Designing a Nanobody Against an Arm DNA-Binding Domain

The target is the Arm DNA-binding domain-containing protein from Tenacibaculum maritimum.

Target sequence: MQGKIFLNTREGQQLKNGAYPLICELTGNGKQKSFSLKMKFLDEEWNYEKQEPKKDKAKILIVRRKKSLLDNLLIKSIDDPKITDHSHLL

Starting nanobody, numbered sequentially along the chain: QVQLVESVGGLVQPGDSLRLSCAASGPTFYRYVLAWFRQVPGKEREFVSHIAYDGSANYADSVEGRFTISRDSAKRTVYLQMNTLAPEDTAAYYCAARNYHGFSLRQPEQYDSWGQGTLVTVSS

Backbone model:
Amino acid sequence: MQGKIFLNTREGQQLKNGAYPLICELTGNGKQKSFSLKMKFLDEEWNYEKQEPKKDKAKILIVRRKKSLLDNLLIKSIDDPKITDHSHLL
Amino acid sequence: QVQLVESVGGLVQPGDSLRLSCAASGPTFYRYVLAWFRQVPGKEREFVSHIAYDGSANYADSVEGRFTISRDSAKRTVYLQMNTLAPEDTAAYYCAARNYHGFSLRQPEQYDSWGQGTLVTVSS
């Protein structure tokens, strides 16, 4: 299983206030799942190179925590091919 | 939308190197995933390489170790350094872009913008 966290900047995904939703995509066994991490950022608030917020330290720590939880899920999926319990990311 | 313009390709000998460049226009270059594809007449476009805005790069097995993708944000340009060229590398090479990260980056239908293509011929 592989997973990525990124701003969903696909055309048509911009929210009413101009922000983009932060999402996680998971892929494995020919399936792909996508779900919101219930955060959103304006384009100018997001550091694309680092994949985290630019300034808000509380939100930076939250995003880094979600990345750590994703990494743990991916590690567990190596030992157990059940890949669907992503509740801790929400 | 981004406009993409590839450099002129060329005719080279086996074992030679060639560097392709692709200039991208548009205000959001910093968030593009950029890719190179190639096509031999009568075949579908084949993935060569992609590079995301976080610097992560990926290569087709047939070119890994010989080709290097890179980007220059100041010049809004993506490069493909092709070393140890073989006749099997003869193709039209296309630059492609899309404005989000994620998966399926090897599939040409996932890219929104394409260059016109440039021919690379490696003599046999």

All structures and mutation effects described here come from computational prediction, and none is measured.

Round 1. Would a variant with R31→Y, F103→L and S104→A be a stronger or a weaker candidate than the starting design? Prediction: Weaker, it seems. In the starting binder, R31 in CDR1 forms a salt bridge with target D43 and rests against T9 and Y48. In CDR3, F103 covers target strand residues Q2, G3, K4, E25 and T27, while S104 grazes Q32. The variant has no reliable placement, perhaps because it gives up both a charge pair and a broad ring. The start remains the incumbent, our best design so far.

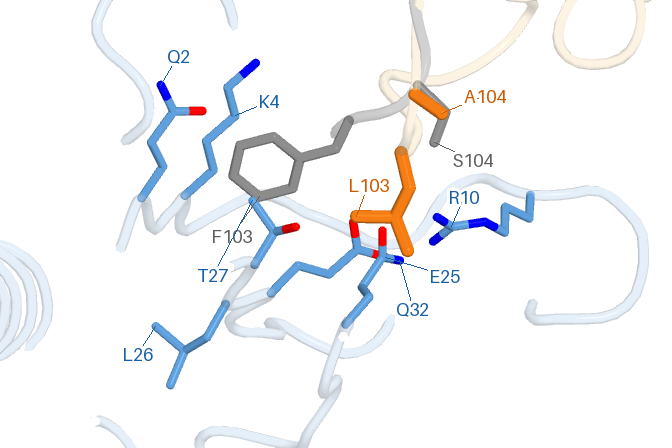
F103→L and S104→A, overlaid on the earlier pose near target K4, E25 and Q32, with old side chains gray, new ones orange and target residues blue. In every panel, a dashed line is a polar contact in that particular model; the discussion ignores those that don't recur across predictions.

Round 2. If we build Y53→H, F103→Y and S104→E together, does the variant beat the incumbent? Prediction: Probably not; it would fall short. Binder Y53 in CDR2 lies against target Y48, and histidine offers a smaller, more polar ring. The other mutations add a hydroxyl and a negative charge near target E25. No convincing complex emerges, and we cannot single out a cause.

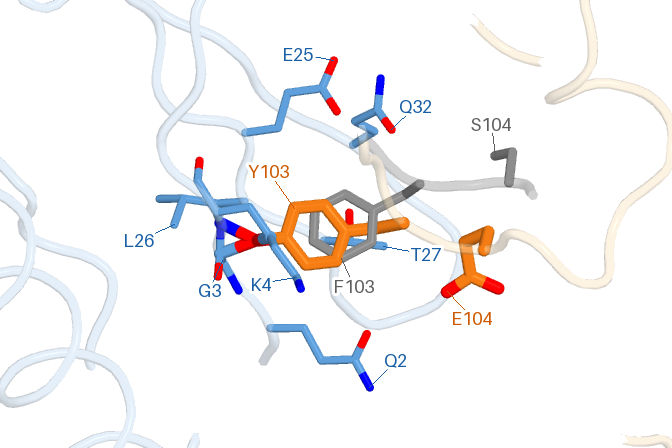
F103→Y and S104→E beside target K4, E25, T27 and Q32.

Round 3. Is a variant with Y30→F, F103→Y and S104→Y predicted to be the better binder? Prediction: No, predicted worse. Binder Y30 in CDR1 hydrogen-bonds to target D43 and sits against D43 and Y48. Phenylalanine keeps the ring but lacks the hydroxyl, while the two new tyrosines add bulk to CDR3. Either effect could explain why the binder's position becomes uncertain.

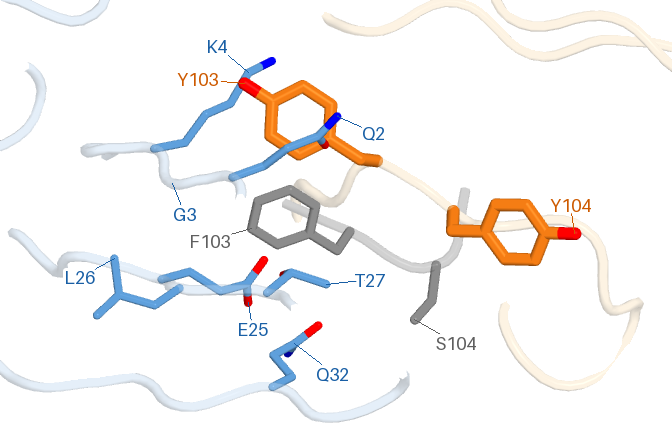
F103→Y and S104→Y near target Q2, E25, T27 and Q32.

Round 4. Do Y30→A, D54→L and G102→R make a stronger or a weaker candidate? Prediction: Weaker, it seems. Alanine removes the binder's Y30 ring, and leucine puts a hydrophobic group where D54 in CDR2 skims target Y48 and E49. Binder G102 has a backbone hydrogen bond to target K4, and arginine may crowd that close approach. The variant finds no dependable fit, and any of the three could be responsible.

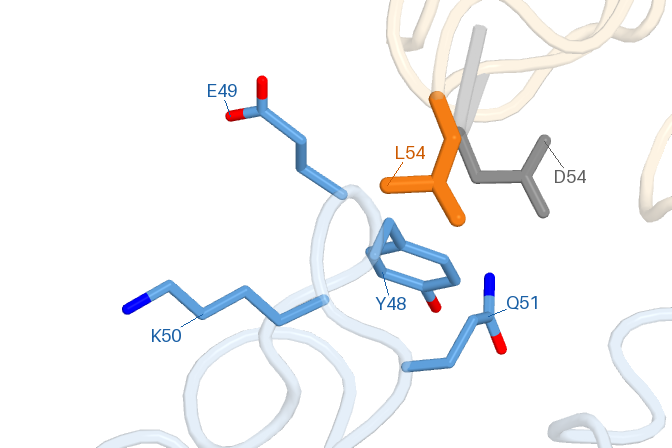
D54→L, overlaid on the earlier pose beside target Y48, E49 and Q51.

Round 5. Would R31→N alone outdo the incumbent? Prediction: Probably not; it would fall short. Asparagine is neutral and much shorter than arginine, so it cannot form the salt bridge to target D43 and offers less surface to T9 and Y48. The binding arrangement becomes doubtful, which suggests that arginine's charge, reach or both matter.

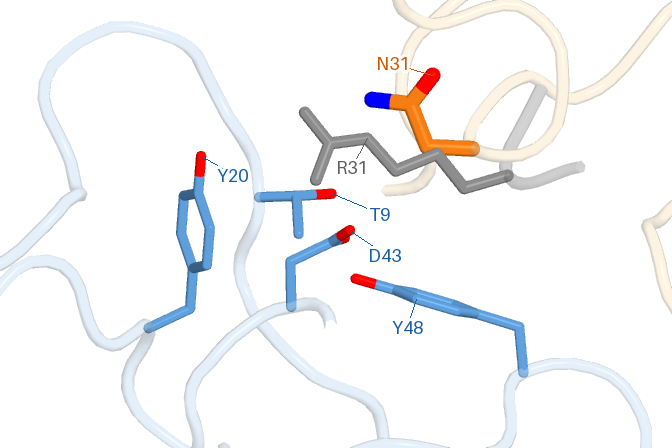
R31→N, overlaid on the earlier pose among target T9, D43 and Y48.

Round 6. Is Y30→S predicted to bind better? Prediction: No, predicted worse. Serine keeps a hydroxyl but holds it close to the backbone, with no ring to lay against target D43 and Y48. The binder has no clear docking position, so a hydroxyl alone is apparently insufficient. The starting design is still the incumbent.

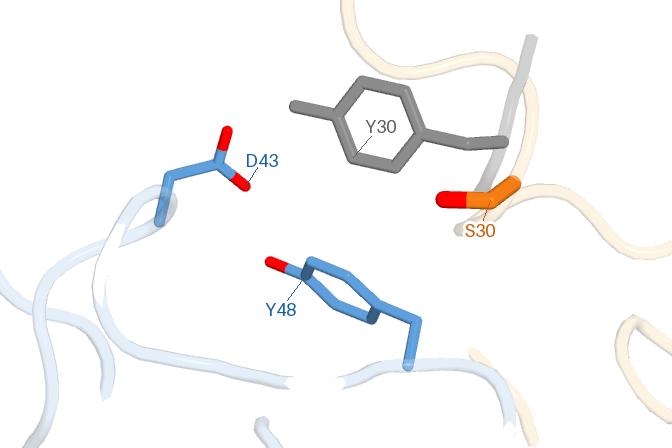
Y30→S next to target D43 and Y48.

Round 7. Would V33→S, Y53→S and N99→D give a stronger or a weaker candidate? Prediction: Stronger, it seems. Binder position 33 in CDR1 makes no lasting target contact before or after. S53 still touches target Y48 and adds a hydrogen bond to its backbone, perhaps because a small side chain can approach closely. In CDR3, N99 has only a backbone hydrogen bond to target T9, whereas D99 hydrogen-bonds to T9, nestles against it and pairs backbone to backbone with R10.

Nearby, binder D54 now meets target E49, and binder Y100 gains contact with F6 and a hydrogen bond to E25, although binder H101 no longer leans on K4. No single mutation can take the credit. All three carry forward in the new incumbent.

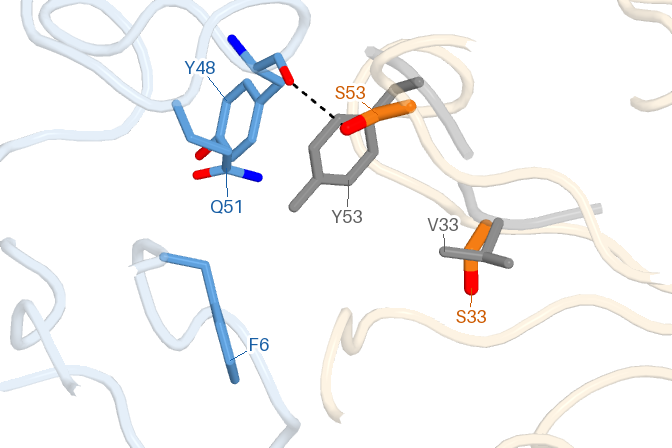
Y53→S and V33→S, with target F6, Y48 and Q51.

Round 8. If we add H101→Q, does the variant beat the incumbent? Prediction: Most likely, yes, and by a wide margin. In the binder's CDR3, both histidine and glutamine lie against target F6 and make a backbone hydrogen bond to K4. The only new contact is elsewhere, a hydrogen bond from binder S53 to target Q51. A flexible amide may let the binder seat better than a ring does, but the contacts do not fully explain so large a gain. Q101 joins the incumbent.

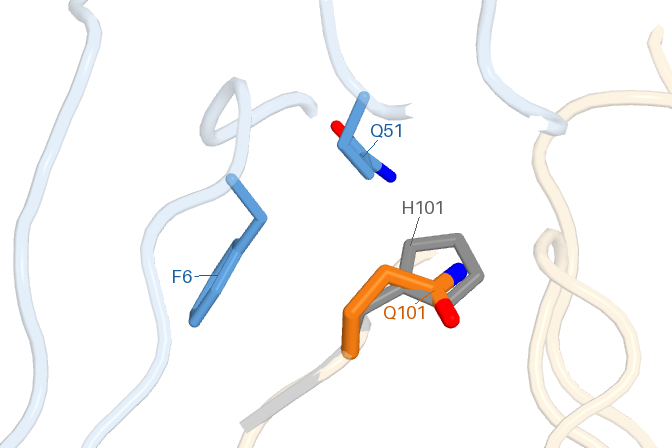
H101→Q, with target F6 and Q51.

Round 9. Is the combination of D99→M, G102→L and F103→I predicted to bind better? Prediction: No, predicted far worse. Methionine replaces the binder's polar D99 beside target T9 and R10. Leucine adds bulk where G102 now only brushes target K4, F6 and E25. Isoleucine removes the ring of F103, whose contacts now include a backbone hydrogen bond to target E25. No trustworthy complex results, and these aliphatic groups may collectively suit the largely polar surface poorly.

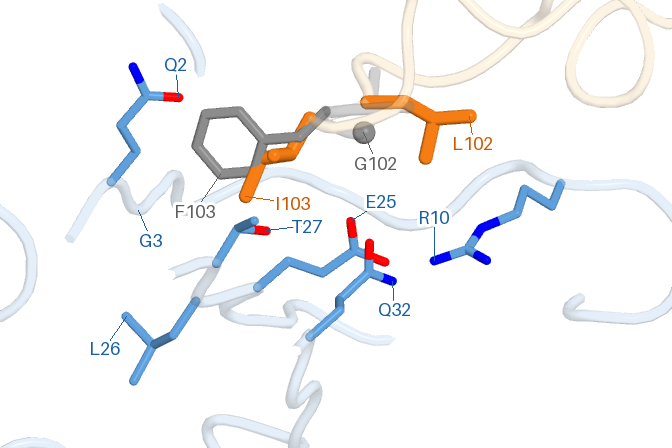
F103→I and G102→L near target Q2, R10, E25 and T27.

Round 10. Does R31→D make a stronger or a weaker candidate? Prediction: Much weaker, it seems. Reversing the binder's charge turns its attraction to target D43 into likely repulsion, and the short side chain offers less to T9 and Y48. The variant cannot be placed with confidence. Since neutral asparagine also fares worse, repulsion is probably only part of the explanation.

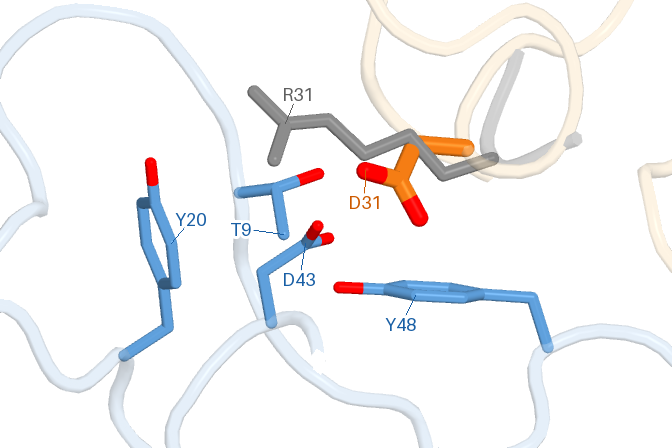
R31→D, overlaid on the earlier pose near target T9, D43 and Y48.

Round 11. Would G102→N, once built, surpass the incumbent? Prediction: Probably not; it would fall far short. Binder G102 makes only glancing contact with target K4, F6 and E25, yet replacing it leaves the complex poorly defined. Glycine may permit a backbone shape or a tight fit that side chains disturb, which would also agree with the arginine and leucine variants. Light contact does not mean a position is free to change.

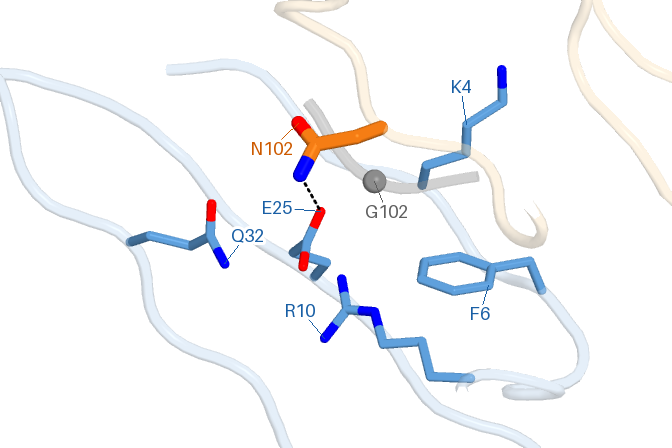
G102→N among target K4, F6, R10 and E25.

Round 12. Is R31→S predicted to be the better binder? Prediction: No, predicted far worse. Serine brings no repelling charge, but it can neither form a salt bridge with target D43 nor readily span T9 and Y48. Again the docking is unresolved. Asparagine, aspartate and serine all point to a need for a long, positive side chain at binder position 31.

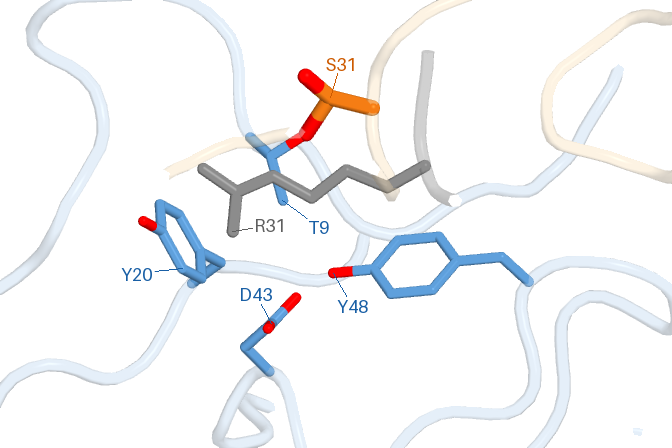
R31→S beside target T9, D43 and Y48.

Round 13. Would S53→Y, D99→Y and Y100→N yield a stronger or a weaker candidate? Prediction: Much weaker, it seems. Large rings replace binder S53, which hydrogen-bonds to target Y48 and Q51, and binder D99, which fits against T9. Asparagine removes the ring of binder Y100, which touches target F6 and R10 and hydrogen-bonds to E25. No credible arrangement appears; crowding and lost aromatic contact are both plausible causes.

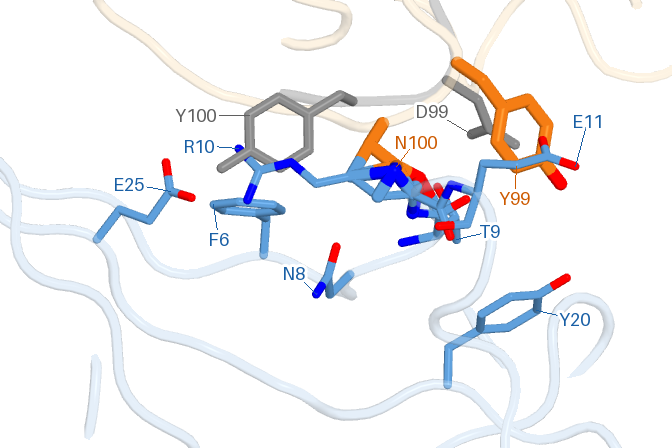
Y100→N and D99→Y near target F6, T9, R10 and E25.

Round 14. If we make only Y100→R, does it beat the incumbent? Prediction: Probably not; it would fall far short. Arginine could in principle pair with target E25, but it lacks the aromatic ring that binder Y100 sets against F6 and R10, and it brings positive charge near R10. The binder gets no reliable position. Ring loss is a plausible reason, and one shared with the asparagine variant.

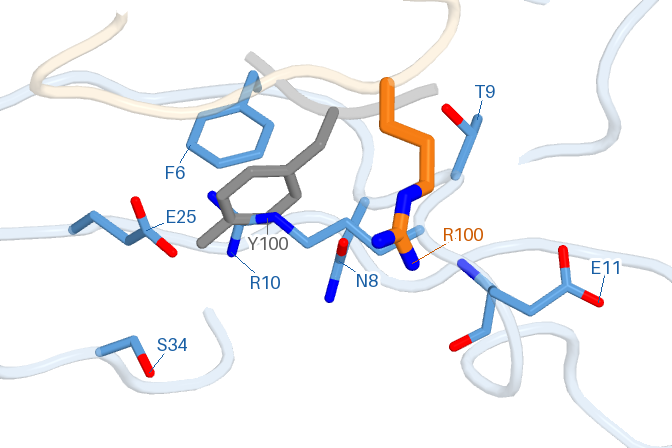
Y100→R among target F6, R10 and E25.

Round 15. Is a variant with S53→Y, F103→R and L105→S predicted to bind better? Prediction: No, predicted far worse. Tyrosine restores bulk beside target Y48 and Q51, and arginine puts a flexible, charged chain where binder F103 covers the target's strands. Binder L105 in CDR3 has no persistent target contact, though it might support its own loop. The fit is too uncertain to trace, and the three effects cannot be separated.

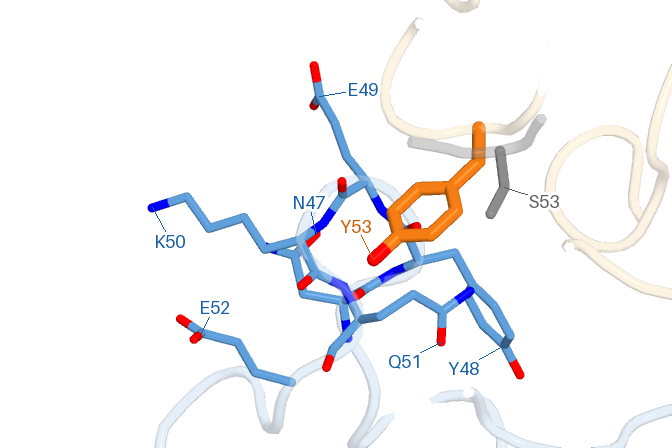
S53→Y, overlaid on the earlier pose beside target Y48, E49 and Q51.

Round 16. Does F103→V make a stronger or a weaker candidate? Prediction: Weaker, it seems. Valine still touches target Q2, G3, K4, E25 and T27 and keeps the backbone hydrogen bond to E25. Elsewhere, binder D99 gains a backbone hydrogen bond to target T9 but loses its snug contact there and its backbone pairing with R10. Binder Q101 also loses its bond to target K4. The larger phenylalanine may help hold the whole loop in place, and it stays in the incumbent.

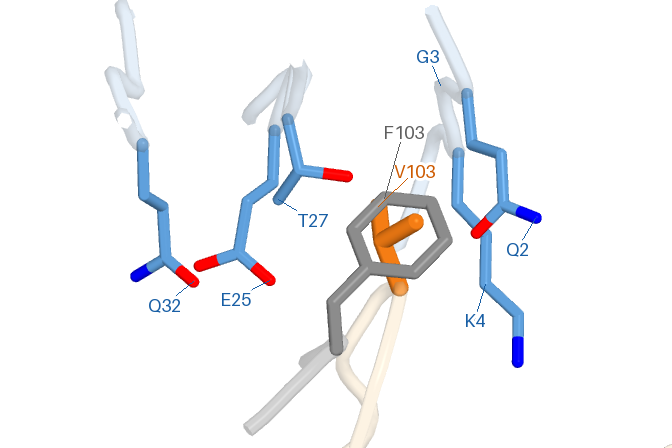
F103→V against target Q2, G3, K4, E25 and T27.

The best design overall is the one from round 8, carrying V33→S, Y53→S, N99→D and H101→Q. It is predicted to bind far better than the start, with moderate confidence in the modelled interface.

Final sequence: QVQLVESVGGLVQPGDSLRLSCAASGPTFYRYSLAWFRQVPGKEREFVSHIASDGSANYADSVEGRFTISRDSAKRTVYLQMNTLAPEDTAAYYCAARDYQGFSLRQPEQYDSWGQGTLVTVSS

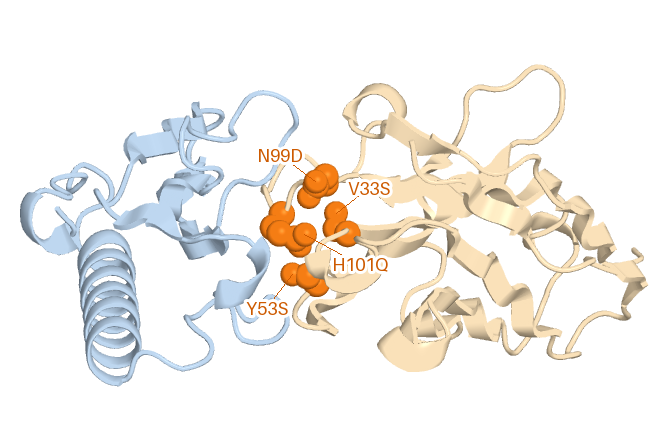
The whole final complex, with the target pale blue, the binder pale orange and side chains that differ from the start as orange spheres.

So what does this target want from a binder? In CDR1, the predictions favor tyrosine at 30 and a long, positive arginine at 31, both engaging target D43 and Y48. In CDR2, they favor a small, hydrogen-bonding serine at 53 beside target Y48 and Q51, with binder D54 meeting E49. In CDR3, they favor aspartate at 99 against target T9 and R10, although D99 and S53 are supported only as a group with S33.

The rest of CDR3 is predicted to do best with aromatic Y100 between target F6, R10 and E25, flexible Q101 against F6, glycine at 102, and a broad F103 ring across the strands. Binder S104 adds a hydrogen bond to target Q32. The predictions argue against short or acidic side chains at binder position 31, removing the rings at 30, 100 or 103, and adding a side chain at 102.